# Substitutions in a nanobody directed at an antibiotic biosynthesis monooxygenase

The starting design was a nanobody (VHH) modelled against a helical surface and adjoining loop of an antibiotic biosynthesis monooxygenase from Actinomycetota. All structures and effects described here were computed, and none was checked by experiment.

Target sequence: MFGTFHALWTFDVTDSESWNIAARKSLSVLQARPGFISANIFHSADSPERYLVQTDWQDVGSYRRALGSTEAKIEVWPFLADMHDEPTAFEKLFTMNLDSATEYETSVNDGV

Starting nanobody: EVQLVESGGGLVQAGGSLRLSCVASGITLSKPYVAWYRQPPGNERDWVATIIAGLTFYADSVKGRFTVSRDNAKNTLYLQMNSLEPEDTATYYCWDEKNKIWGQGTLVTVSS

Modelled complex:
Amino acid sequence: MFGTFHALWTFDVTDSESWNIAARKSLSVLQARPGFISANIFHSADSPERYLVQTDWQDVGSYRRALGSTEAKIEVWPFLADMHDEPTAFEKLFTMNLDSATEYETSVNDGV
Amino acid sequence: EVQLVESGGGLVQAGGSLRLSCVASGITLSKPYVAWYRQPPGNERDWVATIIAGLTFYADSVKGRFTVSRDNAKNTLYLQMNSLEPEDTATYYCWDEKNKIWGQGTLVTVSS
């Protein structure tokens, strides 16, 4: 069973009000795309300027198609222009909850 | 100040290949949104290719023939253009979305 796909974007933000408006607009556009599961915005406890946006997708294909959409090019790409240039795209390999643990197959041999 | 300088243009026969380079100074091209545009003679600038959030996207007219990439150590964005057609004749510009700046352009002429 293959796990879900996750994109994590980090930012150093100077104007949190305008950033939050843009972030929520971008997430609304992505929310409407096939294969969207959920999204979260986190504020760093250690660095007051640091934010993390997590978006969760059924698979890498749904993520790529969502970012490649006309609406995303207009509404999401300008928002992402300021993100840190780090690896953003991850396949879920393992989930542990209070009562359970689940292993997932990968489309790539990661050597784990 | 931030400056983008394109190079690698020239005259090439249809079916040929060229590799364009865009070298940045005053910024690090490690930022997540950089793009190639082109301006055919007498026309407006058209989008060609983008790197955004670790993904690459292409205009339909160049998909499968052009490849965008970057070398962060050299602070350079590349456009590999294969199977060139006369319709690809244009001045090619790189674009930095964060700083809203264009390079000076490099002319590509594809002869039939």
């Amino acid at each position: 069973m293959f796990g879900t796909f996750h994109a994590l974007w980090t930012f150093d933000v100077t104007d949190s009000e305008s950033w939050n408006i843009a972030a929520r607009k971008s997430l609304s556009v992505l929310q409407a795309r096939p294969g969207f599961i959920s999204a979260n915005i986190f504020h760093s406890a250690d660095s007051p300027e640091r934010y993390l946006v997590q978006t969760d997708w059924q698979d890498v294909g749904s993520y790529r198609r969502a970012l490649g959409s006309t609406e995303a090019k207009i509404e999401v790409w300008p928002f992402l222009a300021d993100m840190h240039d780090e690896p953003t795209a991850f396949e879920k390999l393992f989930t542990m909850n209070l009562d359970s643990a689940t292993e997932y197959e990968t489309s790539v041999n990661d050597g784990v | 100040e931030v400056q983008l300088v394109e190079s690698g243009g020239g005259l090439v026969q249809a079916g040929g290949s060229l590799r364009l380079s865009c070298v940045a100074s005053g910024i690090t091209l490690s930022k997540p949104y950089v793009a190639w545009y082109r301006q055919p003679p007498g026309n407006e600038r058209d989008w060609v290719a983008t790197i955004i959030a670790g993904l690459t996207f292409y205009a339909d007219s160049v998909k499968g023939r052009f490849t965008v990439s970057r070398d962060n150590a050299k602070n350079t964005l590349y456009l590999q253009m294969n199977s060139l057609e006369p319709e690809d004749t244009a001045t090619y510009y790189c674009w930095d979305e964060k700083n809203k700046i264009w390079g000076q352009g490099t002319l590509v002429t594809v002869s039939s």

Residues were numbered sequentially along each chain, without an antibody scheme. The binder's Y33 (CDR1), W47 (framework) and T50, I52 and F57 (CDR2) gathered around target W77. Binder residues 55–57 lay against the helix bearing target R64, while CDR1 reached the target loop at M83 and D85, and CDR3 touched target A81. Each round was compared with the incumbent, the best design up to that point.

1. The substitution I52->L altered a CDR2 residue that rested against target W77 and L80. It was predicted to be damaging and was discarded. Leucine kept both contacts, but binder L55 lost target L67, suggesting that moving the side chain's branch point disturbed neighbouring packing.

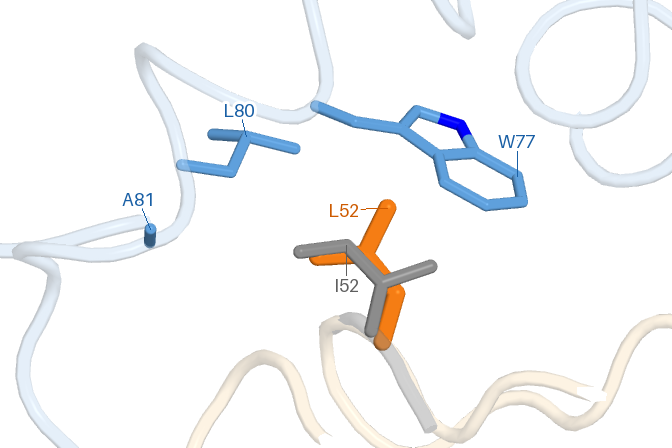
I52->L beside target W77, L80 and A81, with the old side chain gray, the new one orange and target residues blue. The close-ups each come from a single predicted structure, whose polar contacts are dashed; the text goes by what most predictions agree on, which may be fewer bonds.

2. S30->N and P32->Q in CDR1 were combined with L55->F in CDR2. On the target, serine had touched D85, proline A81 and M83, and leucine Y63, R64 and L67. The combination was expected to help and became the incumbent. N30 and Q32 hydrogen-bonded to the target backbone at A81 and H84 respectively, while F55 extended leucine's contacts to target V60. Either the polar bonds or the larger nonpolar surface could have been responsible.

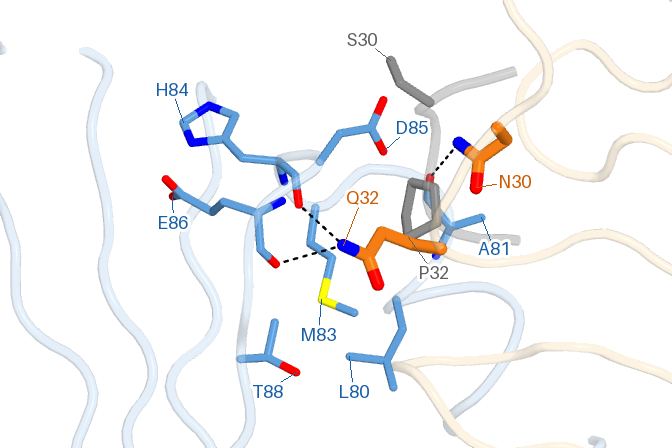
P32->Q and S30->N near target A81, M83, H84 and D85.

3. This round joined Q32->M and Y33->F in CDR1 to T56->N in CDR2. Glutamine had engaged target M83 and H84, tyrosine target W77 and A81, and the threonine backbone target R64. The set was expected to hurt and was dropped. F33 and N56 preserved their predecessors' contacts, but M32 found no stable partner and N30 lost its bond to target A81. Weaker anchoring of CDR1 was a plausible cause, though no substitution was isolated.

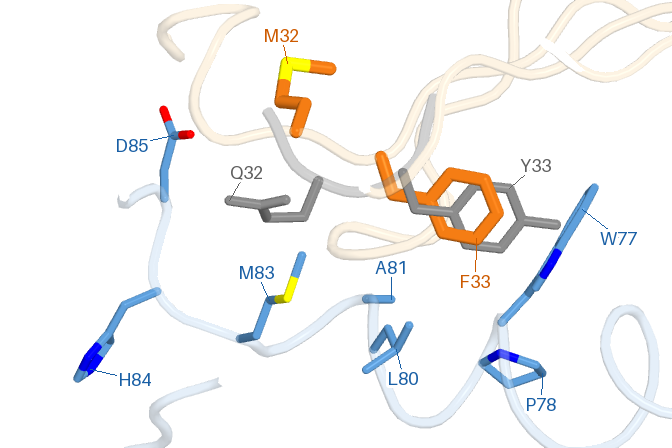
Y33->F and Q32->M with target W77, A81, M83 and H84.

4. Q32->R replaced the glutamine that lay against target M83 and bonded to the backbone of H84. Predicted to be severely damaging, it was rejected. Arginine retained target M83, formed a salt bridge with D85 and bonded to the backbone of E86. These apparently favorable contacts did not explain the result.

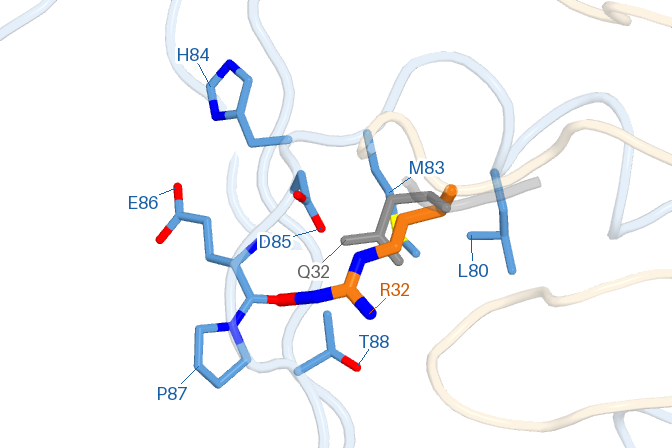
Q32->R alongside target M83, H84, D85 and E86.

5. In CDR2, F57->V exchanged a ring that spanned target R64, L67, G68 and W77. The change was expected to hurt greatly, so phenylalanine stayed. Valine reached only G68 and W77, and binder T56 lost its backbone bond to target R64. The broad ring probably filled space that valine could not, steadying the adjacent backbone.

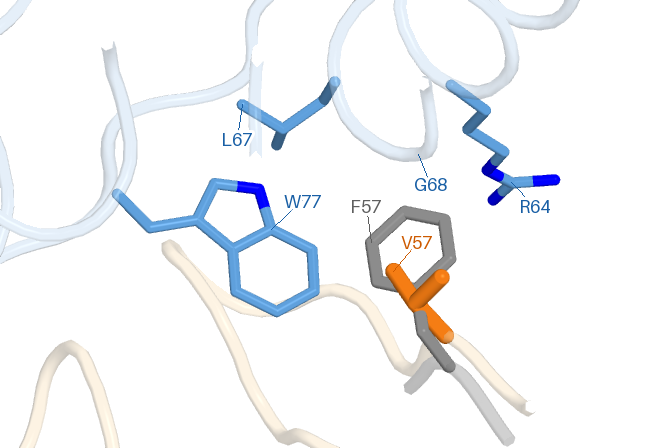
F57->V among target R64, L67, G68 and W77.

6. K31->R changed a CDR1 lysine that leaned on target D85. It was predicted to be tolerated, with no clear gain, and the incumbent stood. Arginine kept the contact and added a salt bridge to D85, but one long, positive side chain may have served about as well as another beside this carboxylate.

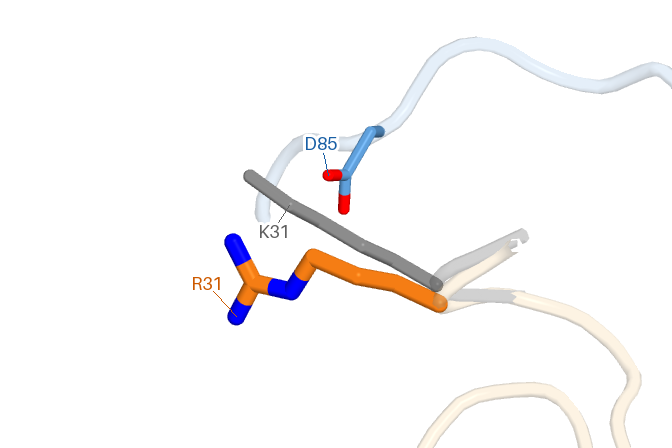
K31->R next to target D85.

7. E97->A shortened a CDR3 residue in contact with target P78 and A81. The substitution was predicted to be advantageous and was carried forward. Alanine touched only A81, while binder K98 gained a bond to the backbone of target M83 and binder K100 a salt bridge with target D82. CDR1 traded its bonds to target A81 and H84 for bonding to D85. Removing bulk and negative charge near an acidic stretch probably let CDR3 settle more favorably.

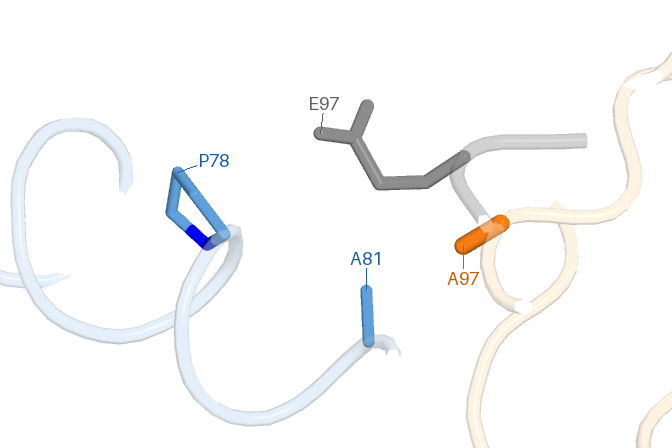
E97->A facing target P78 and A81.

8. In CDR1, N30->F replaced an asparagine then hydrogen-bonded to target D85. This was expected to help, and the variant became the incumbent. The ring lay across target A81, M83 and D85, and binder K31 gained a salt bridge to D85, although Q32 lost its backbone bond there. Covering the nonpolar alanine and methionine likely outweighed the lost hydrogen bonds.

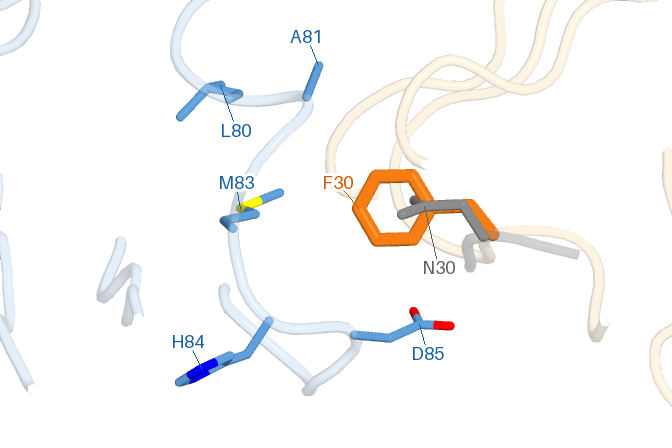
N30->F with target A81, M83 and D85.

9. F30->N, Q32->M and I52->L were made together. On the target, phenylalanine had covered A81, M83 and D85, glutamine had met M83, D85 and the E86 backbone, and isoleucine W77 and L80. The trio was predicted to be damaging and was set aside. N30 only grazed target D85, M32 reached T88 but lacked the E86 bond, and binder K31 lost its salt bridge. L52 kept its contacts, yet rounds 1 and 8 suggested that both it and N30 contributed.

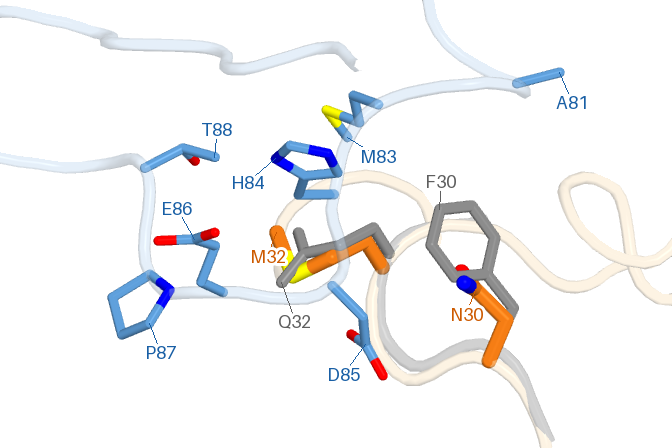
Q32->M and F30->N near target A81, M83, D85, E86 and T88.

10. I52->V trimmed the CDR2 side chain adjoining target W77 and L80. Valine was predicted to be tolerated, and the incumbent kept isoleucine. Only the W77 contact remained. Since leucine had held both contacts and fared worse, the β-branched shape shared by valine and isoleucine may have mattered more than reaching L80.

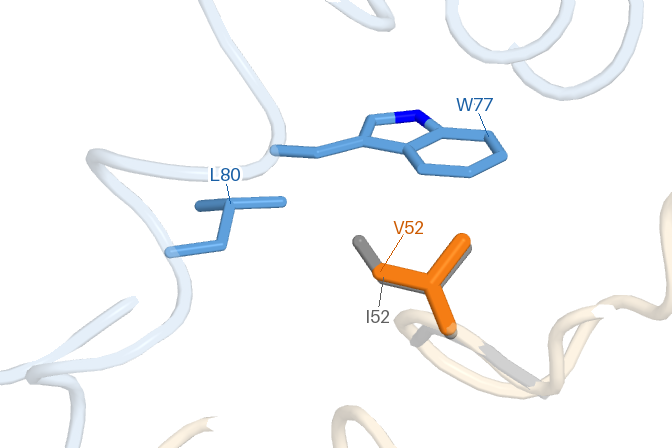
I52->V beside target W77 and L80.

11. F30->S, Q32->P and F55->L restored three starting residues. The outgoing CDR1 pair had engaged target A81, M83, D85 and E86, and F55 target V60, Y63, R64 and L67. The reversion was expected to hurt badly and was not kept. S30 made no lasting contact, P32 lacked the bond to target E86, and L55 fell short of target V60. Binder K31, K98 and K100 also lost polar interactions, so the cost was probably spread across the interface.

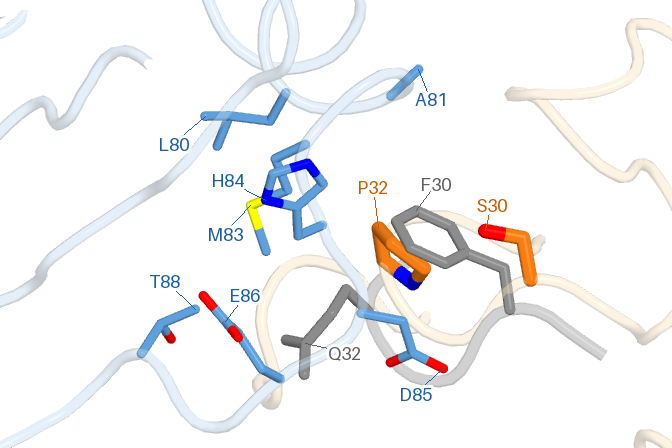
Q32->P and F30->S with target A81, M83, D85 and E86.

12. F30->K put a flexible, charged chain in place of the ring over target A81, M83 and D85. It was predicted to be strongly damaging, and F30 remained. Lysine bonded to the backbone of target M83, while binder K98 lost its own bond there and K31 lost its salt bridge. The position appeared to favor nonpolar coverage over additional positive charge.

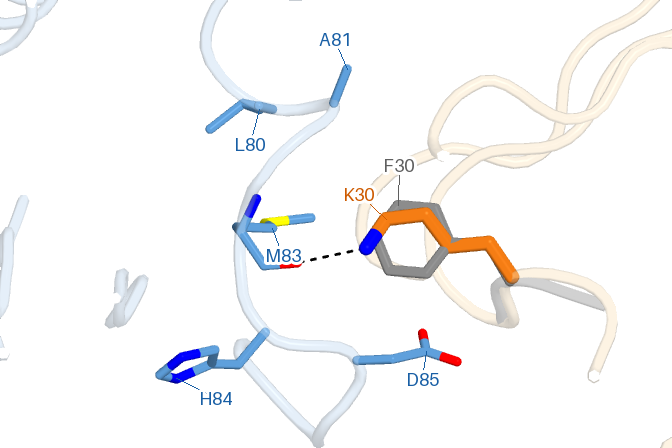
F30->K near target A81, M83 and D85.

13. Y33->W enlarged the CDR1 aromatic that sat against target W77 and A81. Tryptophan was expected to hurt substantially and was rejected. It added target P78, but binder F30, Q32 and I52 parted from target M83, D85 and L80 respectively. The larger ring seemed to displace its neighbours.

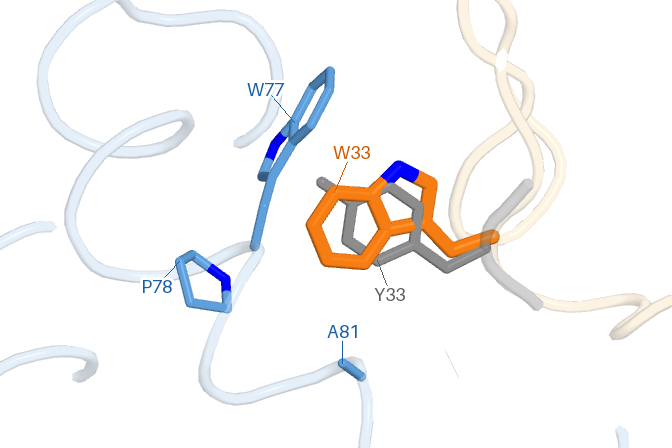
Y33->W against target W77, P78 and A81.

14. F30->Y, F57->M and A97->V involved all three CDRs. F30 had covered target A81, M83 and D85, F57 had spanned target R64, L67, G68 and W77, and A97 had just brushed target A81. Together they were predicted to be highly damaging, and the incumbent was retained. The nanobody shifted: Y30 kept only target D85, M57 only R64 and L67, and V97 met target W77 and P78. Binder K31 lost its hold on D85. The rearrangement could not be assigned to any one substitution.

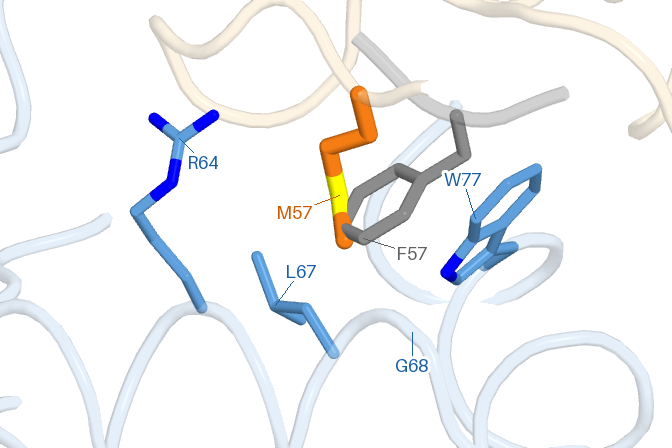
F57->M among target R64, L67, G68 and W77.

15. F30->I, K31->N and Q32->W altered a CDR1 segment that engaged target A81, M83, D85 and E86, including the lysine's salt bridge to D85. The variant was expected to hurt severely and was discarded. W32 spread along the target loop to P87, but I30 touched only D85 and N31 kept only a backbone bond. Binder K98 and K100 lost their links to target M83 and D82. The tryptophan's added surface apparently could not offset these losses.

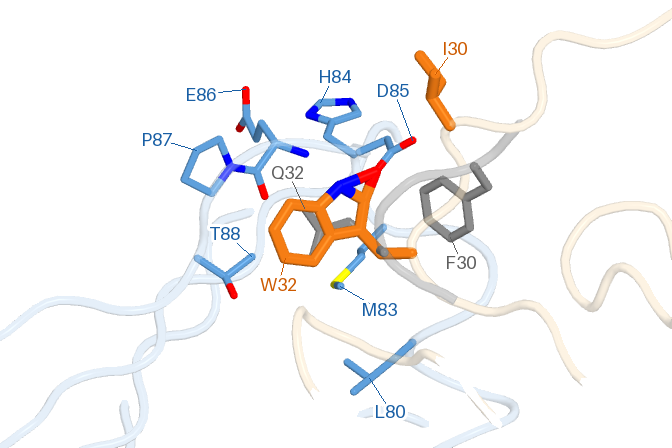
Q32->W and F30->I along target M83, D85, E86 and P87.

16. A97->V enlarged the CDR3 alanine that lightly touched target A81. The substitution was predicted to be very damaging, so alanine stayed. Valine sat against A81, but the salt bridge from binder K100 to target D82 disappeared. That bridge had also been absent with glutamate, suggesting that it needed a small residue at position 97.

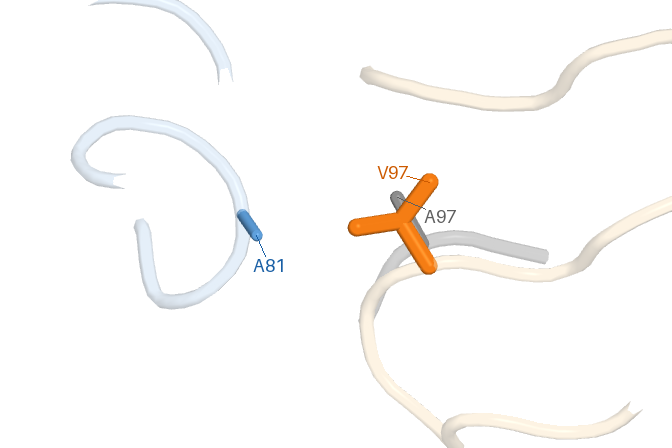
A97->V facing target A81.

The best design was the incumbent from round 8, which differed from the start by S30->F, P32->Q, L55->F and E97->A. It was predicted to be far better than the starting nanobody, and its interface was modelled with confidence.

Final nanobody: EVQLVESGGGLVQAGGSLRLSCVASGITLFKQYVAWYRQPPGNERDWVATIIAGFTFYADSVKGRFTVSRDNAKNTLYLQMNSLEPEDTATYYCWDAKNKIWGQGTLVTVSS

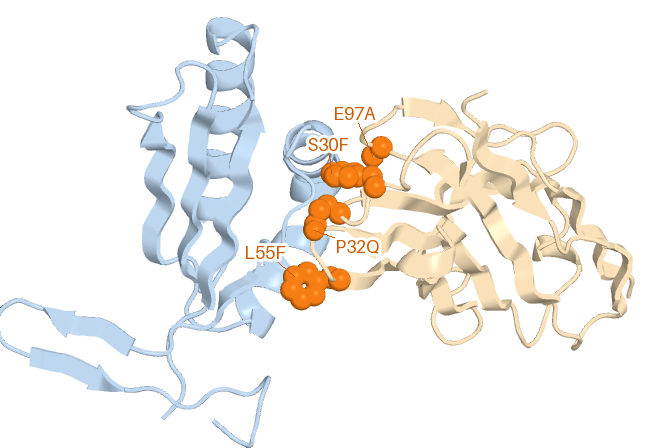
The final complex, with the target pale blue, the binder pale orange and side chains differing from the start as orange spheres.

Overall, the predictions favored a binder that surrounded target W77 with Y33, W47, T50, F57 and a β-branched residue at 52, and laid phenylalanine at 30 over target A81 and M83. They also favored a positive side chain at 31 beside target D85, and alanine at 97, with K98 and K100 engaging target M83 and D82. Binder F55 on the helix and Q32 on the loop belonged to this arrangement, although their separate gains over the starting residues were never isolated. The choices to avoid were lysine at 30, arginine at 32, tryptophan at 33, leucine at 52, loss of the ring at 57 and larger residues at 97, even where they offered a new contact.